The target is a pectinesterase inhibitor domain-containing protein from Actinidia, the kiwifruit genus, and the sequence shown may be just one domain of it. The binding site lies mostly on helices, with a neighbouring loop, and mixes hydrophobic, polar and charged side chains.

Target sequence: MTIRATSEHTKLAISMASKITTNSETASQLASIVGDCKDSYIDALDNLKEMMNALPSRDVGIMNSMLSAAIMDFSDCDDEFSGLNSPLLEFDAKLTKMTSNGLALIKLWSFIVVEVHIGC

The binder is a nanobody of 114 residues, which starts as: QVQLVESGGGLVQAEGSLRLSCLVSGDTSSVILLGWYRQAPGKQREFVARIDDQGGTKYADSVRGRFTISKDNSKKTLYLQMGSLQPEDTAVYYCRLLGIGDYWGQGTQVTVSS

Predicted complex (target, then binder):
Amino acid sequence: MTIRATSEHTKLAISMASKITTNSETASQLASIVGDCKDSYIDALDNLKEMMNALPSRDVGIMNSMLSAAIMDFSDCDDEFSGLNSPLLEFDAKLTKMTSNGLALIKLWSFIVVEVHIGC
Amino acid sequence: QVQLVESGGGLVQAEGSLRLSCLVSGDTSSVILLGWYRQAPGKQREFVARIDDQGGTKYADSVRGRFTISKDNSKKTLYLQMGSLQPEDTAVYYCRLLGIGDYWGQGTQVTVSS
Repeated sequence: MTIRATSEHTKLAISMASKITTNSETASQLASIVGDCKDSYIDALDNLKEMMNALPSRDVGIMNSMLSAAIMDFSDCDDEFSGLNSPLLEFDAKLTKMTSNGLALIKLWSFIVVEVHIGC
Repeated sequence: QVQLVESGGGLVQAEGSLRLSCLVSGDTSSVILLGWYRQAPGKQREFVARIDDQGGTKYADSVRGRFTISKDNSKKTLYLQMGSLQPEDTAVYYCRLLGIGDYWGQGTQVTVSS
């Protein structure tokens, strides 16, 4: 399941962010930005969990909202670096793509469900 | 498919103003974020401003108070109003659409002379 894989990869990103922020040799500016990214990743995990909780009821509105919120969380991390070299750049790029793929599947699923319902 | 076309770049004196436009064409039903990024020669592309589908905005610290992002959904156009321009604002400015897909325009050059 693509969203479950996205959640697992977000946990890896949180682990990397924790290693950076707790390393005593990390510069304070980098540790602060990476700490903000860690908070964004935790929020993204919560959003992905909420999305998955909406799967049994197929609440497309909630699923779209939660995946969009997760994409915003990953974008927030990237944007905090603002021209700096981000140690989380590849995590953010992959997580964003995985989440966007999830949105594409939900949109396709919603279109198919609407077509079947209307055609019946 | 989404296409993004920037316009409005050019040469301007320090303390001047410019308005950048980004015309969005194609399927816009799944837009999450629209944003402006810039890249100066020899530097990494950096975030400038973004606007989400609820109208919430975010700005880089270096431009806050001087730049304003906005959108006109009826014209499918994203704007960046740039005021109090300084030589360090010189860059190629890129429009970005993030949603189902991550799309970038070709960029428009902004040059601020002192």

Residues are numbered sequentially along each chain, without an antibody numbering scheme. Nothing here was measured: every structure and every effect on binding is a computed prediction.

In the starting model, the binder's CDR1 residues D27 and S29 engage the target's K107, while I32 and L33 cover a largely hydrophobic patch around target I71 and M72. In CDR2, R50 and K58 form salt bridges with target D76. CDR3 lays L98 against target I71 and I100 against target L103 and A104, and the backbone of G99 hydrogen-bonds to target S100. The framework joins in through Y37, Q44, E46 and F47, which meet target D79, S82 and N85. All substitutions are in the binder, and each mutant is built from and compared with the running best, initially the starting design.

What does R50S+G101R, in CDR2 and CDR3, do to the starting design? Predicted binding is sharply reduced, and the mutant cannot be reliably placed on the target. Serine cannot reproduce the salt bridge from R50 to target D76, and arginine adds bulk and charge where G101 only brushed target S100. Either could be responsible.

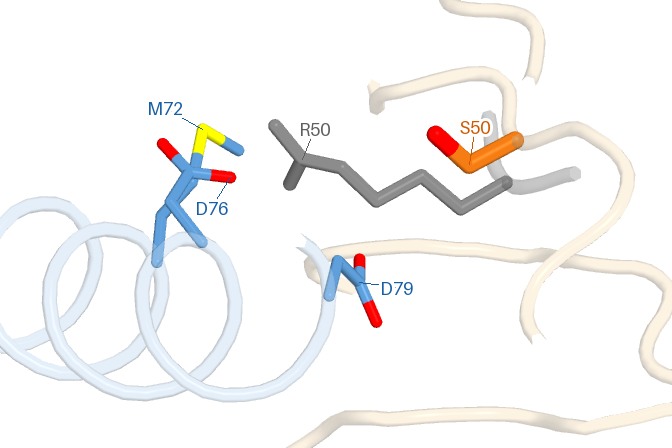
R50S beside target M72, D76 and D79, with the old side chain in gray, the new one in orange and target residues in blue. Throughout, dashed lines are the polar contacts of just the one model drawn; the description keeps to bonds found in a majority of the models.

How does the CDR3 substitution I100V fare? It greatly reduces predicted binding, leaving no dependable model of the complex. I100 rests against target L103 and A104, and valine is one carbon smaller. A little hydrophobic contact may be lost, though that is a thin explanation for so large a drop.

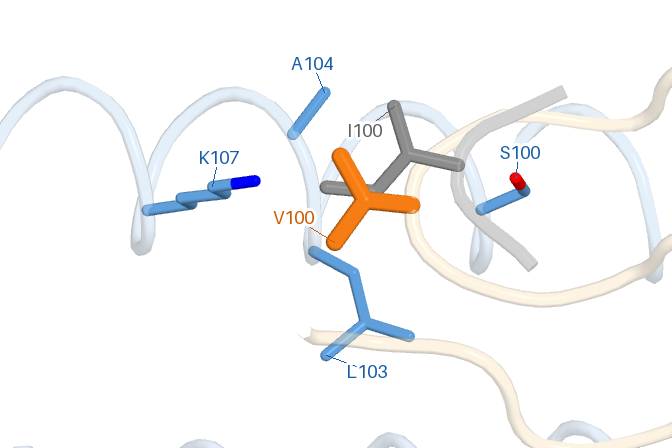
I100V with target S100, L103, A104 and K107.

What happens with S30W+G101Q, in CDR1 and CDR3? Predicted binding is improved, and this mutant becomes the running best. W30 only grazes target K107, as serine did, and Q101 makes no consistent contact, whereas glycine brushed target S100. Binder I32 also loses touch with target I71. These contacts do not explain the gain, and neither substitution can be credited alone.

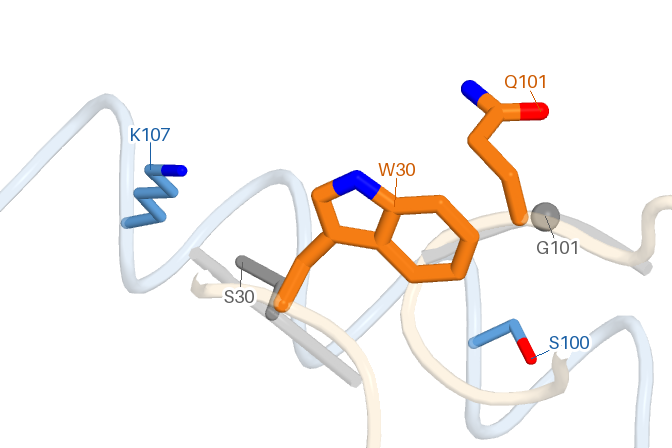
S30W and G101Q with target S100 and K107.

With those two in place, what is the effect of I32T+R50S? Predicted binding is much reduced, and no trustworthy pose emerges. In the running best, I32 lies against target S68 and M72, while R50 forms salt bridges with target D76 and D79, lies along S75 and hydrogen-bonds to its backbone. The mutant makes a hydrophobic contact residue more polar and removes a charge from an acidic patch, both plausible costs.

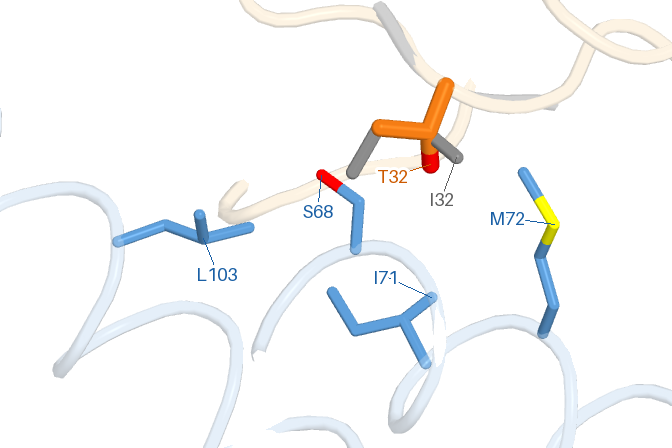
I32T, laid onto the earlier design's pose, with target S68, I71, M72 and L103.

What follows from L33F in CDR1? Predicted binding is reduced. The ring makes fuller contact with target M72 and S75 than leucine did, and binder I32 and Q44 pick up target I71 and G83. However, binder D52 loses target M72, L98 loses target T96, and G99 loses its backbone hydrogen bond to target S100. The larger side chain appears to gain local contact by shifting the rest of the interface.

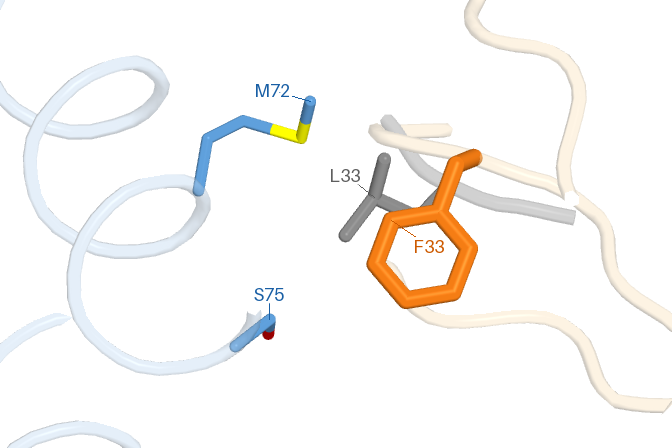
L33F with target M72 and S75.

How does I100L compare with the running best? This substitution reduces predicted binding. Leucine meets the same target residues as isoleucine, L103, A104 and K107, but the hydrogen bond from binder S29 to K107 disappears. The two side chains are isomers, so moving the branch point may alter the fit around that lysine.

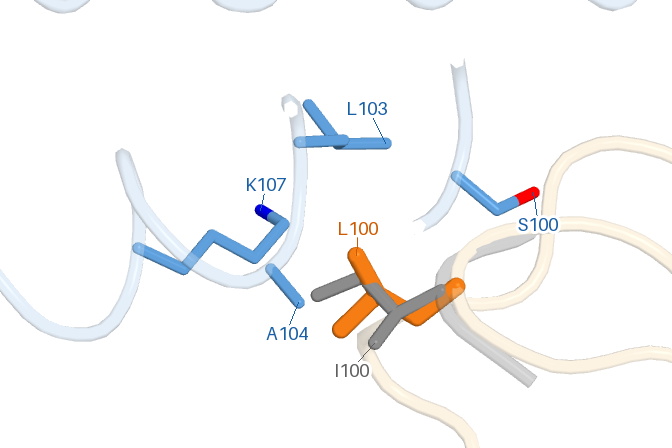
I100L with target S100, L103, A104 and K107.

What comes of I32G+G99E? Predicted binding is heavily reduced, with no settled position for the binder. G32 has no side chain to offer target S68 and M72. E99 puts a charged side chain where the glycine backbone comes close enough to hydrogen-bond to target S100. A cavity at one position and crowding at the other are both possible.

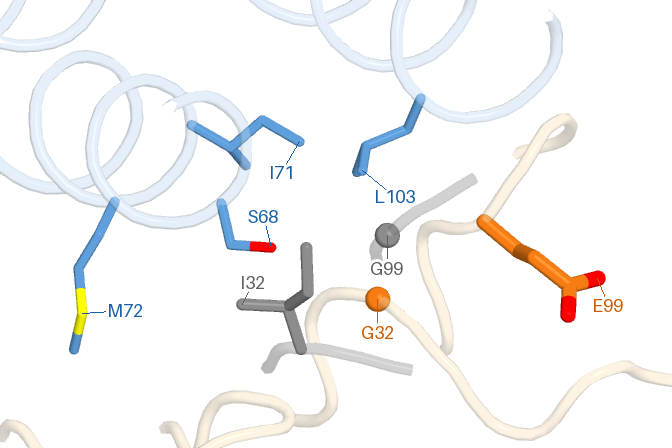
I32G and G99E, with target S68, I71, M72 and L103 drawn.

Where does I32L+R50T leave the design? Predicted binding is again greatly reduced, and the pose is unreliable. Leucine keeps position 32 hydrophobic but changes the shape presented to target S68 and M72. Threonine is short and neutral, so it cannot replace the salt bridges from R50 to target D76 and D79. The pairing hides whether leucine alone would be tolerated.

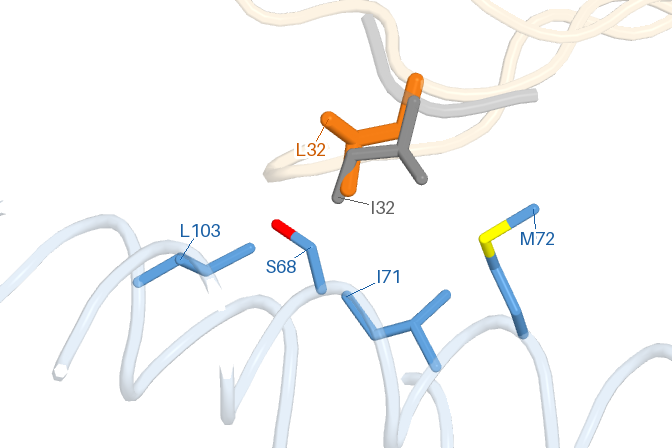
I32L with target S68, I71, M72 and L103.

What is the result of R50D+I100F? The pair sharply reduces predicted binding and yields no credible complex. D50 would face target D76 and D79 with a like charge, presumably turning attraction into repulsion. F100 must also fit a broad ring into the space isoleucine occupies against target L103, A104 and K107.

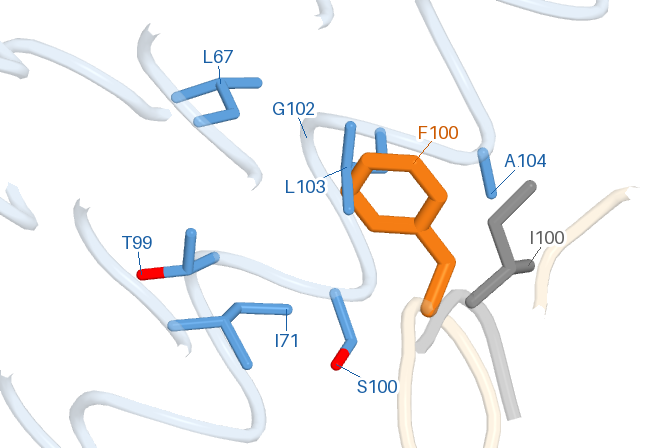
I100F, laid onto the earlier design's pose, among target residues including I71, S100, L103 and A104.

What about I32V+Q101G? Predicted binding is improved, making this the running best. V32 contacts target S68 and I71, where isoleucine contacted S68 and M72. Position 101, now back to its original glycine, still has no consistent partner. Binder W30, meanwhile, settles against target N64, L103 and I106. A smaller residue at 32 may let CDR1 seat its tryptophan on this largely hydrophobic surface, although the return to glycine could also contribute.

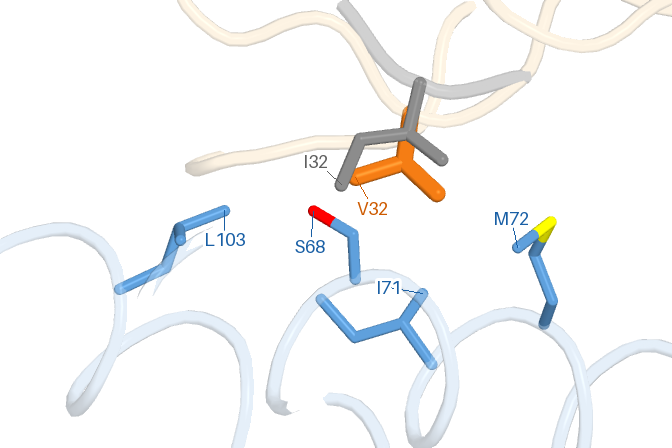
I32V with target S68, I71, M72 and L103.

On this background, which carries W30 and V32, how does L98F+I100Q do? Predicted binding is strongly reduced, and the binder's placement becomes uncertain. L98 fits against target I71 and T96, where a ring may be too bulky. Glutamine brings a long polar side chain to the nonpolar surface of target L103 and A104 that I100 covered. Their separate effects are unknown.

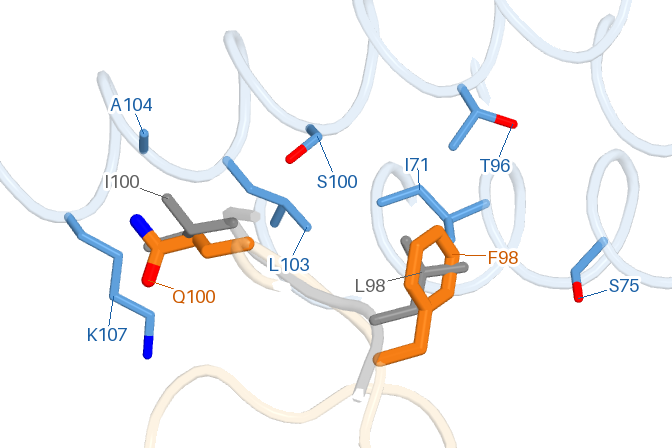
L98F and I100Q with target I71, S75, T96, S100, L103, A104 and K107.

What does R50N+L98I change? Predicted binding is much reduced. R50 had a hydrogen bond to target S75 and salt bridges to D76 and D79, but N50 only just reaches D79. I98 skims target I71, S75 and T96, without leucine's close fit against I71 and T96. Binder G101 gains a backbone hydrogen bond to target S100, which seems too little to offset looser contact at both substituted positions.

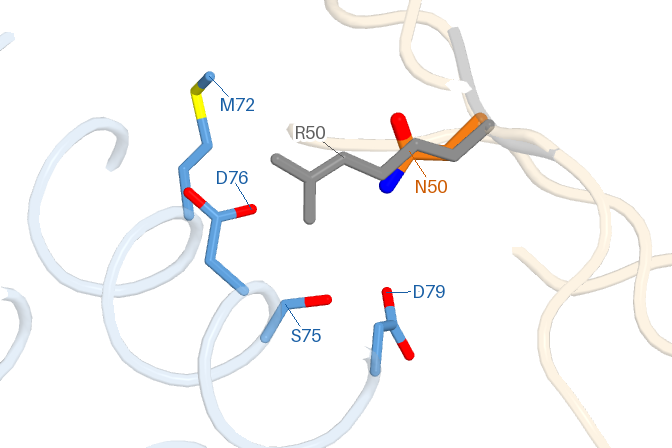
R50N with target M72, S75, D76 and D79.

What does I100V do in the current running best? Predicted binding is essentially unchanged, and isoleucine is kept. Valine retains the contacts with target L103, A104 and K107, and binder G101 adds a backbone hydrogen bond to target S100. The same substitution was very costly in the starting design. Perhaps the added contacts of W30 make the interface less reliant on position 100, a reminder that a substitution's effect depends on its background.

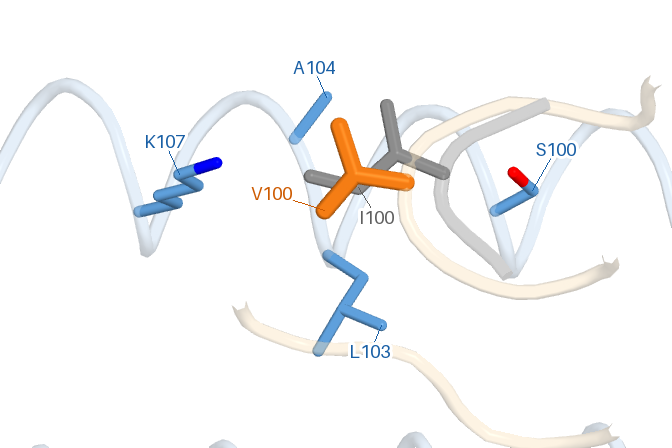
I100V with target S100, L103, A104 and K107.

How do the CDR3 substitutions L98M+I100L perform together? They greatly reduce predicted binding, and no convincing pose is found. Both preserve hydrophobicity, but methionine offers a flexible, unbranched chain to target I71 and T96, and leucine changes the branching against target L103, A104 and K107. I100L was already unfavorable alone in an earlier background. Shape seems to matter here as well as hydrophobicity.

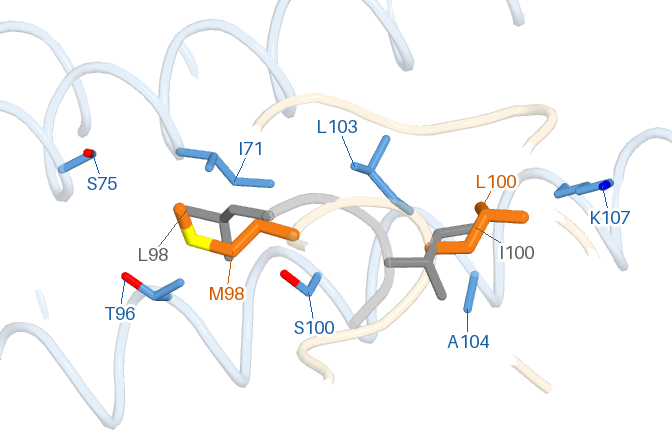
L98M and I100L with target I71, S75, T96, S100, L103, A104 and K107.

What is the outcome of S29D+G99F? Predicted binding is severely reduced, leaving the complex poorly defined. Aspartate might in principle pair with target K107, to which S29 hydrogen-bonds, but binder D27 already supplies a negative charge there. F99 adds a large ring where the backbone approaches target S100, and any damage it does could mask the effect of D29.

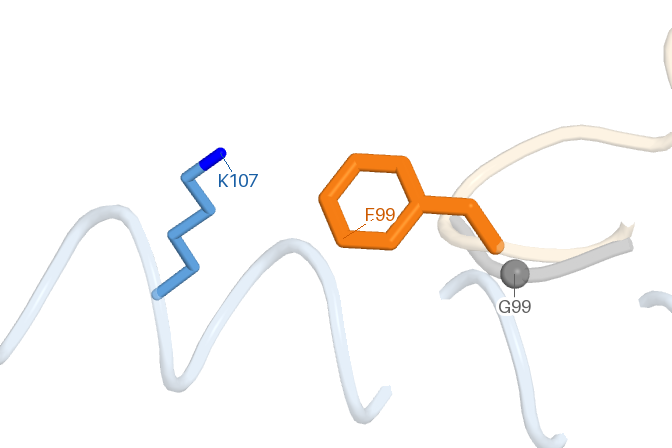
G99F, with target K107 drawn.

And G99V by itself? This single substitution sharply reduces predicted binding, with no reliable pose remaining. G99 hydrogen-bonds to target S100 through its backbone, and here the loss can be assigned to replacing it. There may be no room for a side chain, or the loop may need a conformation that glycine adopts most easily. Either reading also fits the mutants carrying G99E and G99F.

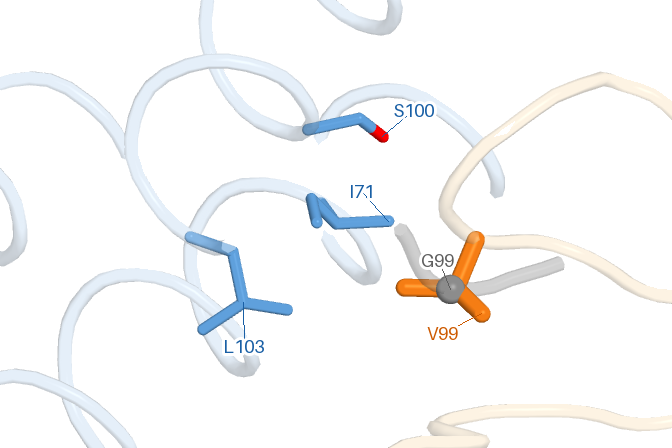
G99V, laid onto the earlier design's pose, with target I71, S100 and L103.

What happens when S29P+R96K is introduced? Predicted binding is far reduced, and the mutant has no well-supported placement. Proline removes the hydroxyl available for hydrogen bonding to target K107 and constrains the CDR1 backbone. Lysine keeps the charge of R96, a CDR3 residue with only marginal contact to target S75. Proline looks the more disruptive, but the pair cannot establish that.

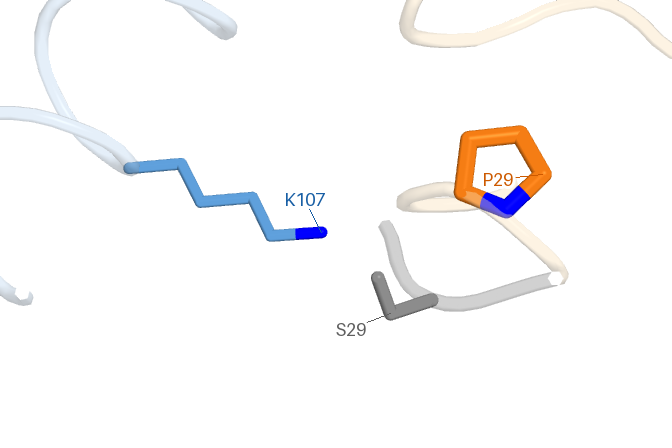
S29P with target K107.

How does L33F+L98H turn out? Predicted binding is about unchanged, so neither substitution is carried forward. F33 extends leucine's contact with target M72 to include S75, H98 keeps the contacts with target I71 and T96, and binder V32 gains target M72. L33F alone was unfavorable earlier, and either the changed background or the accompanying histidine could explain the difference.

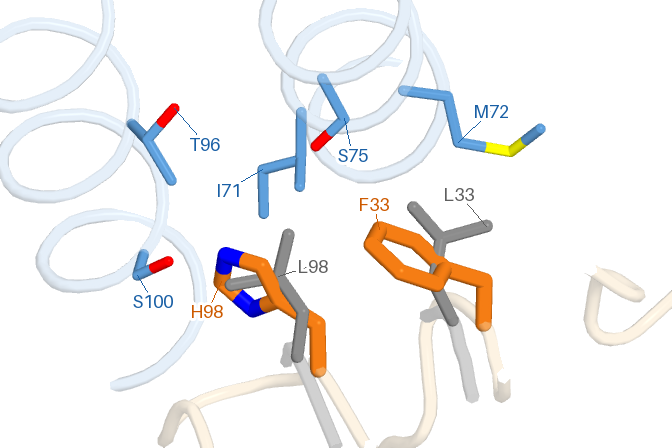
L33F and L98H with target I71, M72, S75, T96 and S100.

What is the effect of I100T? It improves predicted binding and gives a new running best. Threonine stays against target L103 and A104, gives up contact with K107, and gains a backbone hydrogen bond to target S100. Binder G101 also bonds to that serine through its backbone, and V32 gains target M72. Like isoleucine and valine, threonine branches next to the backbone, and its compact shape may let CDR3 sit closer to the helix. Valine was merely neutral in this background, so size is unlikely to be the whole explanation.

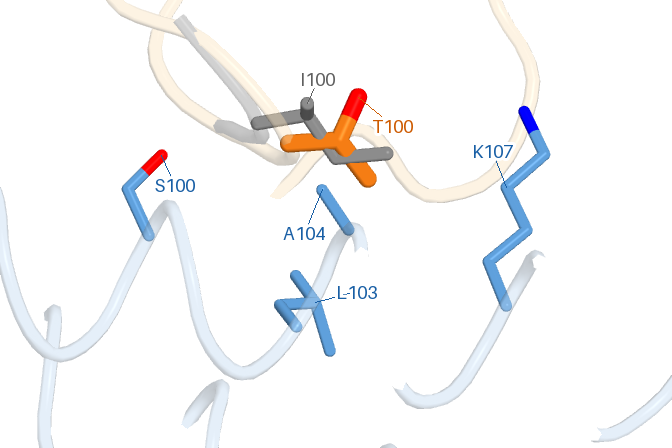
I100T with target S100, L103, A104 and K107.

That mutant is the overall best, differing from the start by S30W+I32V+I100T. Its predicted binding is greatly improved over the starting design, and its interface is modelled with confidence.

Final sequence: QVQLVESGGGLVQAEGSLRLSCLVSGDTSWVVLLGWYRQAPGKQREFVARIDDQGGTKYADSVRGRFTISKDNSKKTLYLQMGSLQPEDTAVYYCRLLGTGDYWGQGTQVTVSS

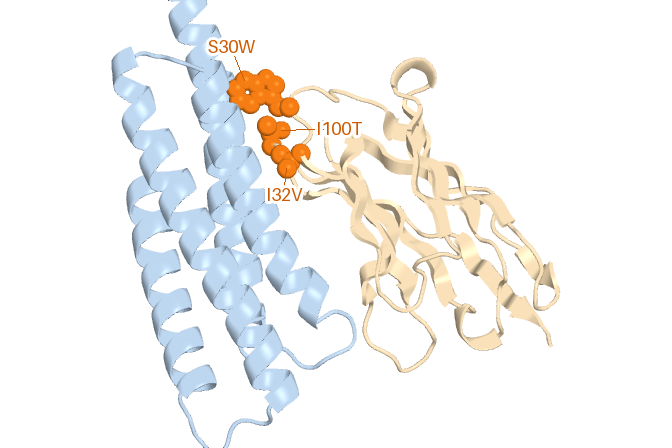
The whole final complex, with the target in pale blue, the binder in pale orange and the side chains that differ from the start as orange spheres.

What, then, does this target want from a binder? In CDR1, the predictions favor a large aromatic residue at 30, where tryptophan ends up against target V60, N64, L103, I106 and K107. They pair it with a compact hydrophobic valine at 32, over target S68, I71 and M72, and leucine at 33, where phenylalanine brings no gain. D27 and S29 supply a negative charge and a hydrogen bond for target K107.

At the target's acidic patch, they favor long, positive side chains: R50 for target D76 and D79, and K58 for D76. Every mutant lacking R50 has much weaker predicted binding, although each carries a second substitution. Binder D52 stays against target M72, and the framework residues Y37, Q44, E46 and F47 hold target D79, S82 and N85, but none of these is tested by substitution.

In CDR3, the predictions favor leucine at 98 against target I71 and T96, glycine at 99, and threonine at 100 against target L103 and A104, with the backbone of 99 to 101 hydrogen-bonding to target S100. They argue against adding a side chain at 99, placing leucine at 100 or giving up the positive charge at 50. With less certainty, because the evidence comes from paired substitutions, they also discourage long or bulky residues at 100 and glycine, threonine or leucine at 32.